# Reading a nanobody interface against an Aspergillaceae A/B barrel protein

The starting design was a nanobody of 120 residues, modelled against a stress-response A/B barrel domain-containing protein from Aspergillaceae. Every structure and binding outcome here was computed, and nothing was measured.

Target sequence: MQVTHIVLLQFNPDVTPMERQNIANKIKALREECLWPETSKPYIVSIKGGADVSVEGLQNGISHAFVFVFENIEHRDYFVKSDPAHLLLLQGVKSSLAKVQVVDFVDGEVA

Starting nanobody: QVQLQESGGGLVQPGGSLRLSCAASGLTLSKYFASWYRQAPGKERELVATTYSKSGSTQYADSVKGRFTISRDNAKNTVSLQMNSLKPEDTAVYYCNLHRERDGRLQEYWGQGTQVTVSS

Structure prediction before any mutation:
Amino acid sequence: MQVTHIVLLQFNPDVTPMERQNIANKIKALREECLWPETSKPYIVSIKGGADVSVEGLQNGISHAFVFVFENIEHRDYFVKSDPAHLLLLQGVKSSLAKVQVVDFVDGEVA
Amino acid sequence: QVQLQESGGGLVQPGGSLRLSCAASGLTLSKYFASWYRQAPGKERELVATTYSKSGSTQYADSVKGRFTISRDNAKNTVSLQMNSLKPEDTAVYYCNLHRERDGRLQEYWGQGTQVTVSS
């Protein structure tokens, strides 16, 4: 079953628009850079994301969202725990983020 | 039994160089992603460099790009980290890490670590 991985972020105030775009580009590049160990091929189904354009005023400080789709739980677990491209990106952007929230779900699994 | 043994650590002046080596036994290195991690006192362990099993591609933490080079020798079952232009901030215990996925399961091994100290 596919897993949807949602990442909500808030950048620190001193992070410029150009820096935000560069970080967003690096996050989207993970689609190509995250490789499955046995095959050495990309395993992330899709990454979509960008700046918040909501109009309800309910973003609670979140400025950007990124949505990852994984083919299965094993791919999601590898991404979170072990993928070197993901771990290096996270290490490099950690100081630029004021807030990170993550929610994962499998479509239709509510209980 | 799988064992990873790091060597080549030591005391060095700022601007100096060291070469770390990780000797693997009990496995075939060419099947594994190989990485170096480091942990300074009071800090979380961080990933420094990775070399991929099939492509030979490498990735580096921004803090070490241009100064450190990871390499592997599959025939000798060794992974190396050449560290140039060392800074006091590079002081840490360095750990070798190997991992792969097989049959839906992650297999991962760590060495015991080797100390690198860069004294000003």

Residues are numbered sequentially along each chain, without an antibody numbering scheme.

The nanobody lay across a target loop and the helical surface beside it. On the loop, binder Tyr52 rested against Leu35, binder Lys54 met Ser40 and the backbone of Glu38, and binder Glu101 lay against Trp36 and Pro37, close to the like-charged Glu38. Phe33 of CDR1 spanned the two regions, touching target Pro37 and Pro84.

On the helical side, binder His99 and Leu106 met Tyr78, His99 and Thr50 met Pro84, and Gln59 met Ala85. The framework also took part: Leu47 contacted target Pro84, Leu88 and Gln91, and Glu44 formed a salt bridge with target Lys94.

Each candidate carried one substitution in the template, the best design up to that point, and was compared with it.

## S53P

With S53P in CDR2, the binder was predicted to hold the target far less firmly. Serine and proline both only grazed target Pro37 and Ser40. Binder Glu46 newly met target Gln91, and binder Tyr52 hydrogen-bonded to the backbone of Glu33, so the contacts do not explain the loss. Proline restricts the backbone and may have strained CDR2.

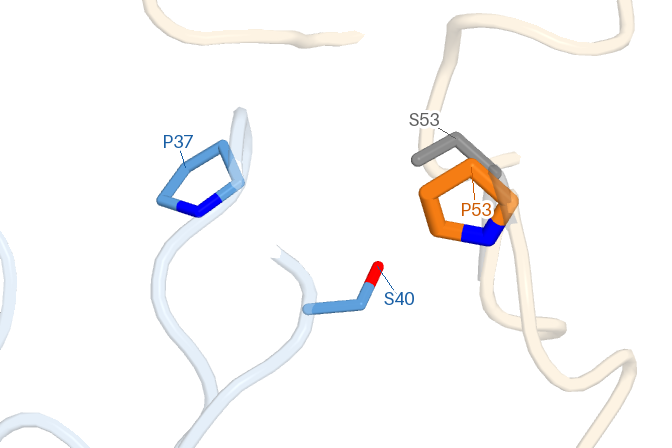
S53P near target Pro37 and Ser40, with the old side chain gray, the new one orange and target residues blue. The close-ups each come from a single predicted structure, whose polar contacts are dashed; the description keeps to bonds found in a majority of the models.

## S53N

Compared with the template, S53N was predicted to bind better. Where serine had hardly reached the target, asparagine made a hydrogen bond to Ser40, and binder Phe33 traded its contact with target Pro84 for one with Trp36. The longer polar side chain probably closed a gap to the loop. This candidate became the template.

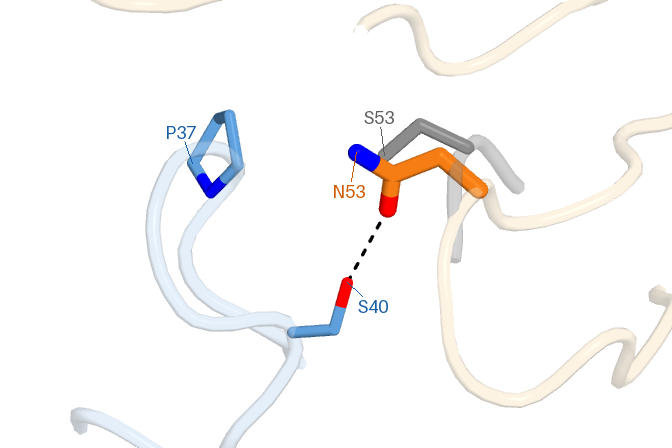
S53N near target Pro37 and Ser40.

## R100L

The R100L substitution in CDR3 left the template the better predicted binder. Both side chains merely brushed target Pro37 and Glu38, while binder Phe33 gained contact with Pro84 and binder Glu101 with Tyr78. These changes do not account for the decline. Arginine's positive charge may have been useful near the acidic Glu38, even without a salt bridge.

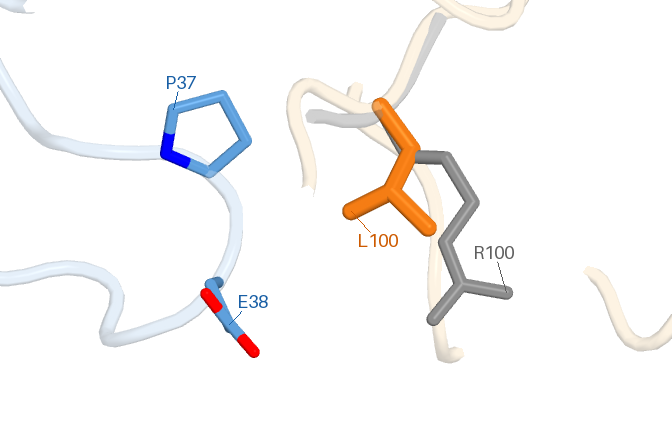
R100L near target Pro37 and Glu38.

## S55N

The computed outcome of S55N was no real change in binding. Like serine, asparagine stayed at the fringe of target Leu35 and Ser40. The exchange that had helped at position 53 found no hydrogen-bond partner at this CDR2 site, and serine was kept.

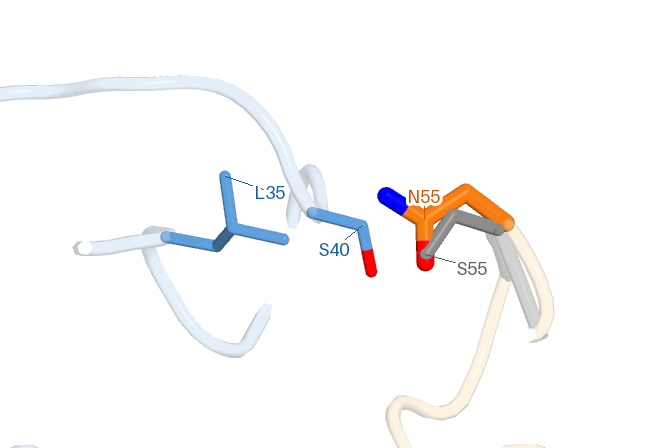
S55N near target Leu35 and Ser40.

## K54R

Predicted affinity was maintained after K54R. Arginine reproduced both the lysine's hydrogen bond to the backbone of target Glu38 and its contact with Ser40. Either long, basic side chain appeared to serve here in CDR2, and the template kept lysine.

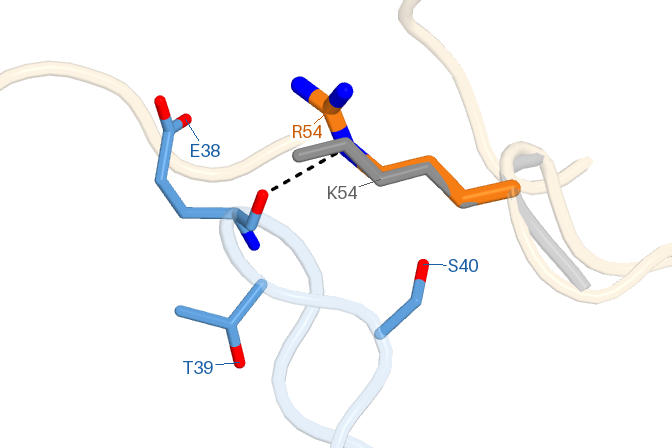
K54R near target Glu38, Thr39 and Ser40.

## F33D

With F33D, the modelled binder held the target much more weakly. The CDR1 phenylalanine had nestled against target Leu35, Trp36 and Pro37, whereas aspartate only skimmed Pro37 and Tyr78. Binder Asn53 lost its bond to Ser40, and binder His99 left Pro84. New contacts from binder Tyr52 to Pro84 and Lys54 to Glu38 did not compensate. A small charged group was probably a poor cover for this nonpolar patch.

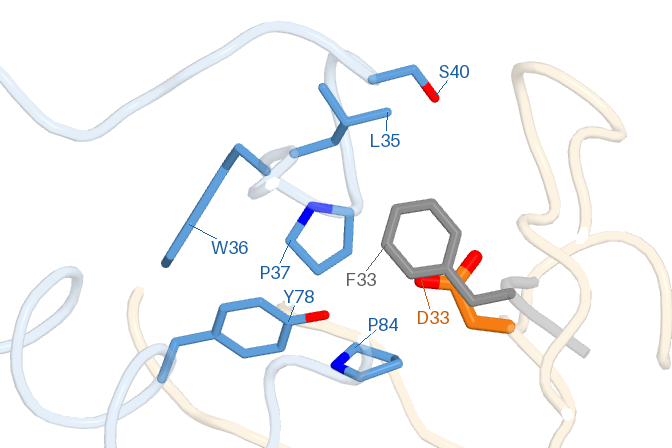
F33D near target Leu35, Trp36, Pro37 and Tyr78.

## L106R

Set against the template, L106R was predicted to be equivalent. The CDR3 leucine had touched target Tyr78 and Ser82; arginine gave up Tyr78 but added a hydrogen bond to Ser82. Binder Lys54 gained a backbone hydrogen bond to Ser40, and binder Glu101 met Tyr78 and no longer sat close to the charge of Glu38. Gains and losses seemed to cancel, so leucine stayed.

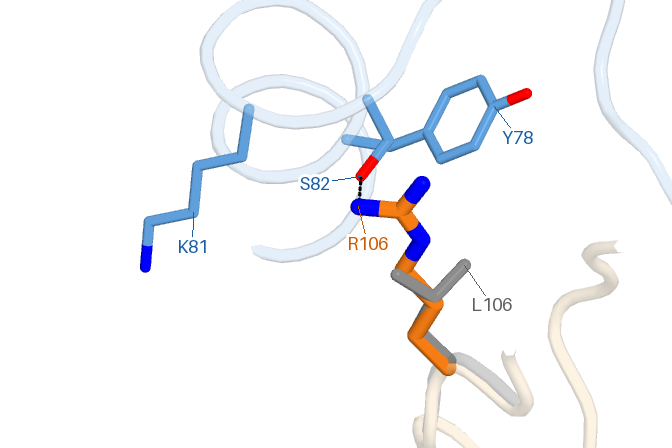
L106R near target Tyr78, Lys81 and Ser82.

## Y52F

Y52F was expected to bind less well than the template. Phenylalanine kept the CDR2 tyrosine's contact with target Leu35 and also reached Pro84, but binder Phe33 lost Trp36 and binder His99 lost Pro84. The missing hydroxyl had shown no hydrogen bond to the target in the template, so its role may have been to position the ring among its neighbours.

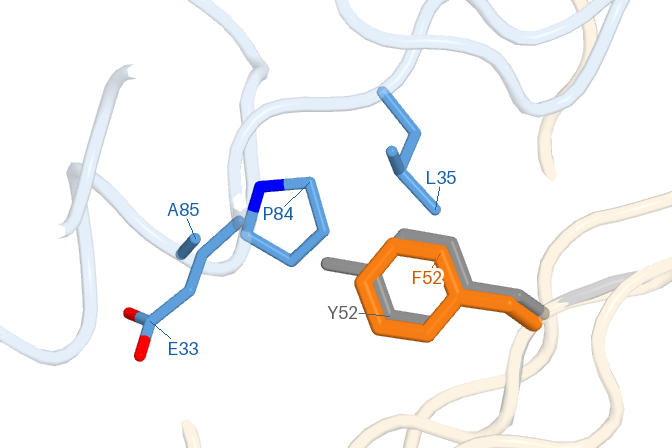
Y52F near target Leu35 and Pro84.

## F33P

The predicted outcome of F33P was a loss of binding. Proline kept the contact with target Pro37 but not those with Leu35 and Trp36. Binder Lys54 lost its bond to the Glu38 backbone and binder Glu101 left Pro37, although binder Gln59 gained hydrogen bonds to the backbones of Glu33 and Ala85. Being small but nonpolar may explain why proline cost less than aspartate.

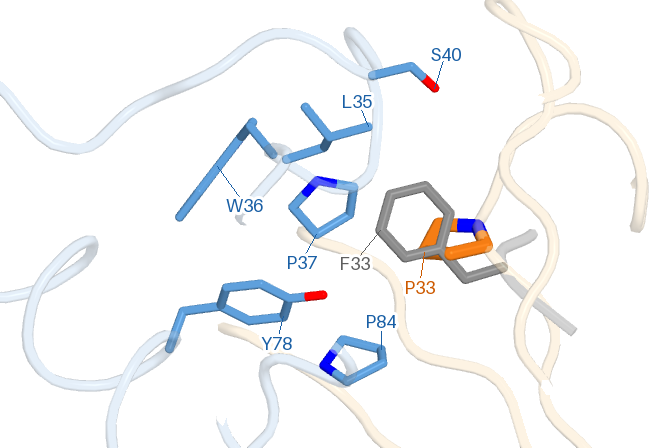
F33P near target Leu35, Trp36 and Pro37.

## Y52L

Computed affinity fell sharply after Y52L. Leucine scarcely reached target Leu35, where tyrosine had rested. Binder Phe33 slipped from Leu35 and Trp36 onto Pro84, which binder His99 lost, and a new hydrogen bond from binder Glu101 to Trp36 did not make up for it. Together with Y52F, this suggested that the aromatic ring both covered Leu35 and supported the surrounding contacts.

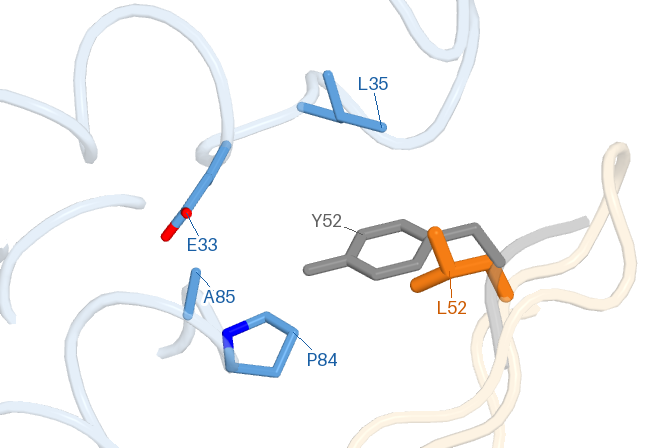
Y52L near target Leu35 and Pro84.

## R102W

With R102W, the binder was predicted to hold the target about as firmly. The CDR3 arginine had only glanced off target Glu38, and tryptophan made no lasting contact. A large hydrophobic ring apparently offered little with no surface to lie against, and it was not adopted.

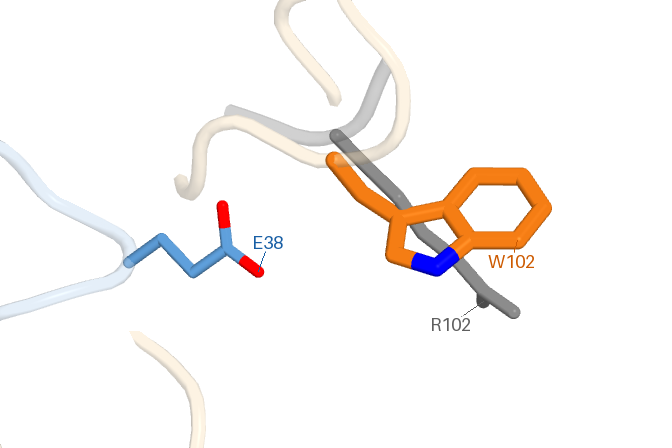
R102W near target Glu38.

## E101I

Relative to the template, E101I was predicted to bind better. The CDR3 glutamate had lain against target Trp36 and Pro37 with its negative charge close to Glu38. Isoleucine kept that packing and extended it to Glu38 and Tyr78, though binder Phe33 lost Trp36. Relief of charge repulsion and a better nonpolar fit probably both contributed. This candidate, carrying S53N and E101I, became the template.

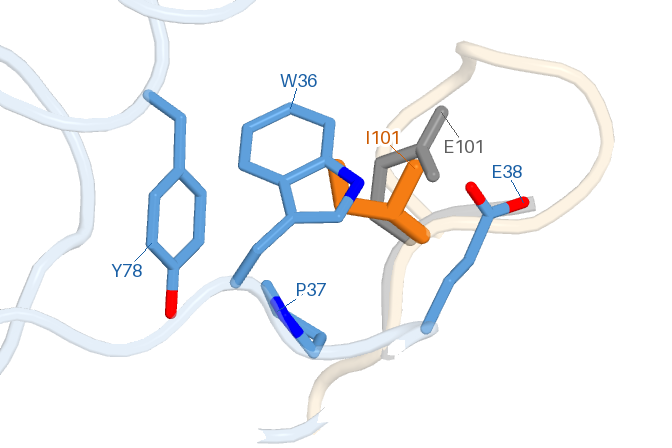
E101I near target Trp36, Pro37, Glu38 and Tyr78.

## R102K

The R102K candidate matched the template in predicted binding. Lysine kept the positive charge and, like arginine, made only passing contact with target Glu38. Neither formed a salt bridge with it, and arginine was retained.

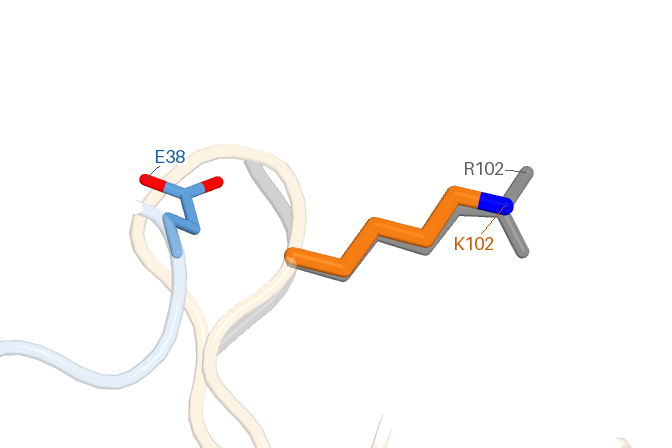
R102K near target Glu38.

## R102H

R102H brought no real change in modelled binding. Histidine was as marginal to target Glu38 as arginine had been, and binder Ile101 lost its contact with Tyr78 at no evident cost. Position 102 seemed largely indifferent to size and charge, and the template was unchanged.

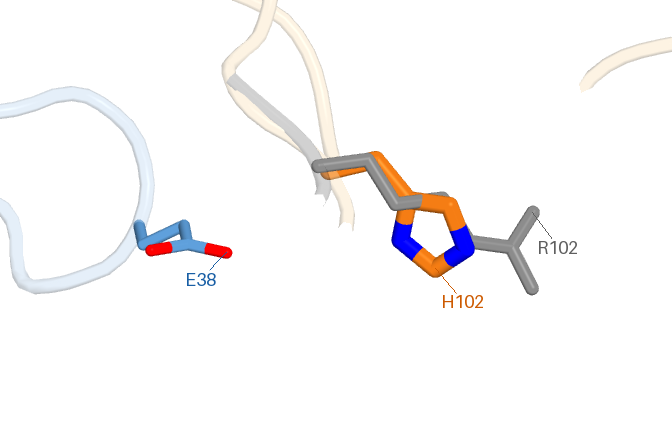
R102H near target Glu38.

## N53Y

Predicted affinity dropped steeply after N53Y. Tyrosine replaced the hydrogen bond to target Ser40 with one to the backbone of Pro37. Binder Lys54 lost Ser40, and binder Phe33 moved from Leu35 to Pro84. The bulky ring probably disturbed the seating of CDR2 on the loop, in a space that suited a compact polar residue.

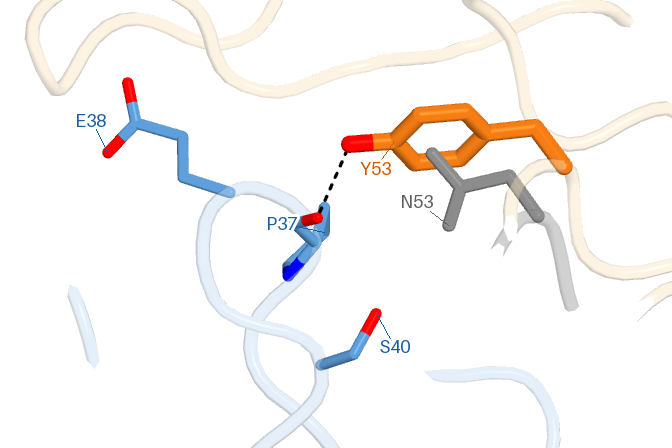
N53Y near target Pro37, Glu38 and Ser40.

## T50D

With T50D, the binder was predicted to hold the target far less firmly. The CDR2 threonine had sat against target Pro84, but the aspartate candidate could not be placed reliably on the target, so its contacts could not be read. Burying a charge against a nonpolar proline ring is one plausible cause.

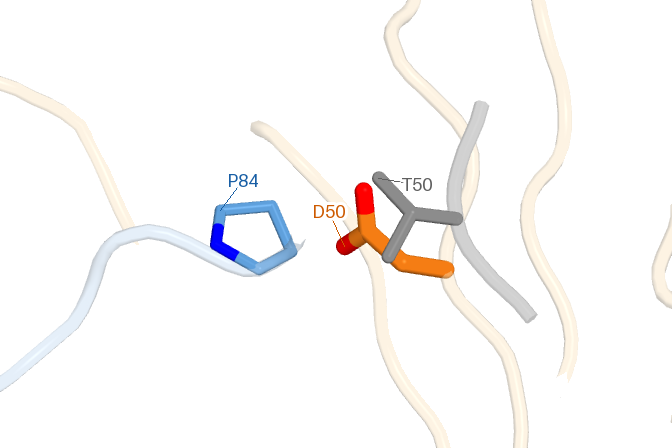
T50D near target Pro84.

## I101N

Compared with the template, I101N was predicted to bind worse. Asparagine still met target Trp36 and Pro37 and formed a hydrogen bond to Glu74, but it lacked isoleucine's packing on Glu38 and Tyr78. Because both residues are neutral, the comparison suggested that nonpolar packing mattered here beyond the removal of glutamate's charge.

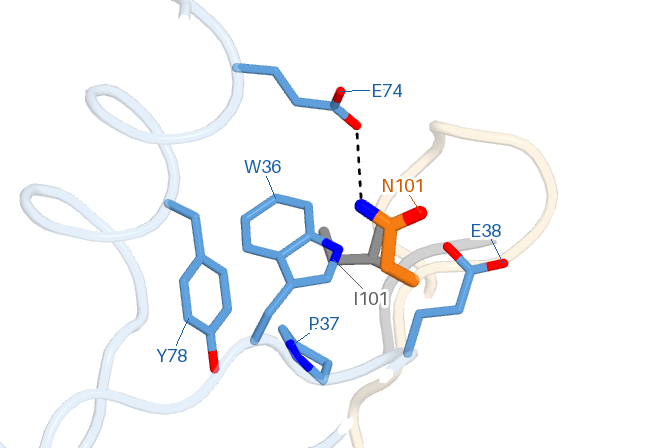
I101N near target Trp36, Pro37, Glu38, Glu74 and Tyr78.

## D103G

D103G was expected to bind about as well as the template. The CDR3 aspartate had hydrogen-bonded to target Glu38 through the backbone, and glycine preserved that bond. The side chain therefore appeared dispensable, but removing it brought no gain and aspartate stayed.

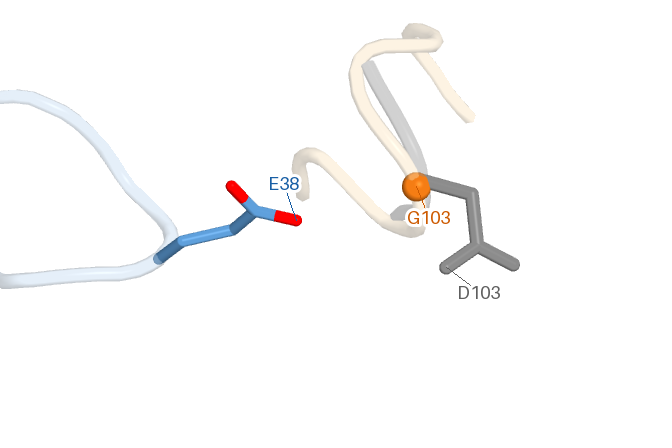
D103G near target Glu38.

## D103L

The computed outcome of D103L was essentially unchanged binding. Leucine lost the backbone hydrogen bond and only brushed target Glu38. Even that bond seemed to contribute little, and the substitution was not carried forward.

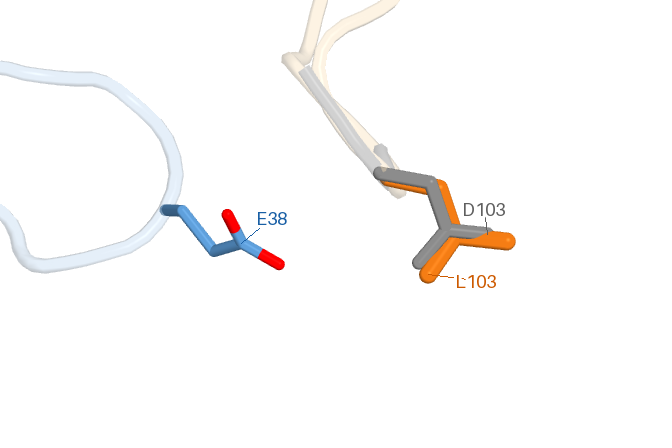
D103L near target Glu38.

## The final design

The best design overall combined S53N and E101I, and it was predicted to bind far better than the start, with a confidently modelled interface.

Final nanobody: QVQLQESGGGLVQPGGSLRLSCAASGLTLSKYFASWYRQAPGKERELVATTYNKSGSTQYADSVKGRFTISRDNAKNTVSLQMNSLKPEDTAVYYCNLHRIRDGRLQEYWGQGTQVTVSS

Binder Asn53 bonded to target Ser40, while binder Ile101 lay against Trp36, Pro37, Glu38 and Tyr78. Binder Phe33 now covered Leu35 and Pro37, and Lys54 touched Ser40 without its earlier bond to Glu38. The model also showed a salt bridge between framework Asp62 and target Lys26.

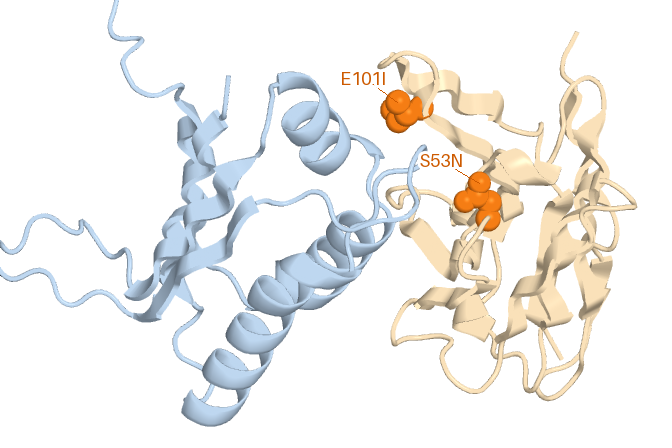
The final complex, with the target pale blue, the binder pale orange and the side chains that differ from the start as orange spheres.

## What this target wants from a binder

The predictions favored nonpolar cover for the target loop from Leu35 to Pro37. That meant phenylalanine at binder position 33, tyrosine at 52 and a hydrophobic side chain such as isoleucine at 101, reaching across to target Tyr78. At 53 they favored asparagine, a compact polar partner for target Ser40. Threonine at 50, facing target Pro84, and arginine at 100 were also preferred, though each was compared with only one alternative.

Binder His99 on target Tyr78 and Pro84, Gln59 on Ala85, Leu47 on the helical surface and the Glu44 salt bridge to Lys94 appeared in both the starting and final models. They were never substituted, so their importance was untested. Positions 54, 55, 102, 103 and 106 tolerated the replacements tried, without predicted gain.

The predictions argued against aspartate at 33 or 50, proline at 33 or 53, a bulky ring at 53, loss of the ring or hydroxyl at 52, and acidic or polar residues at 101. A new hydrogen bond was no guarantee of better predicted binding, especially when it came at the expense of packing on the target loop.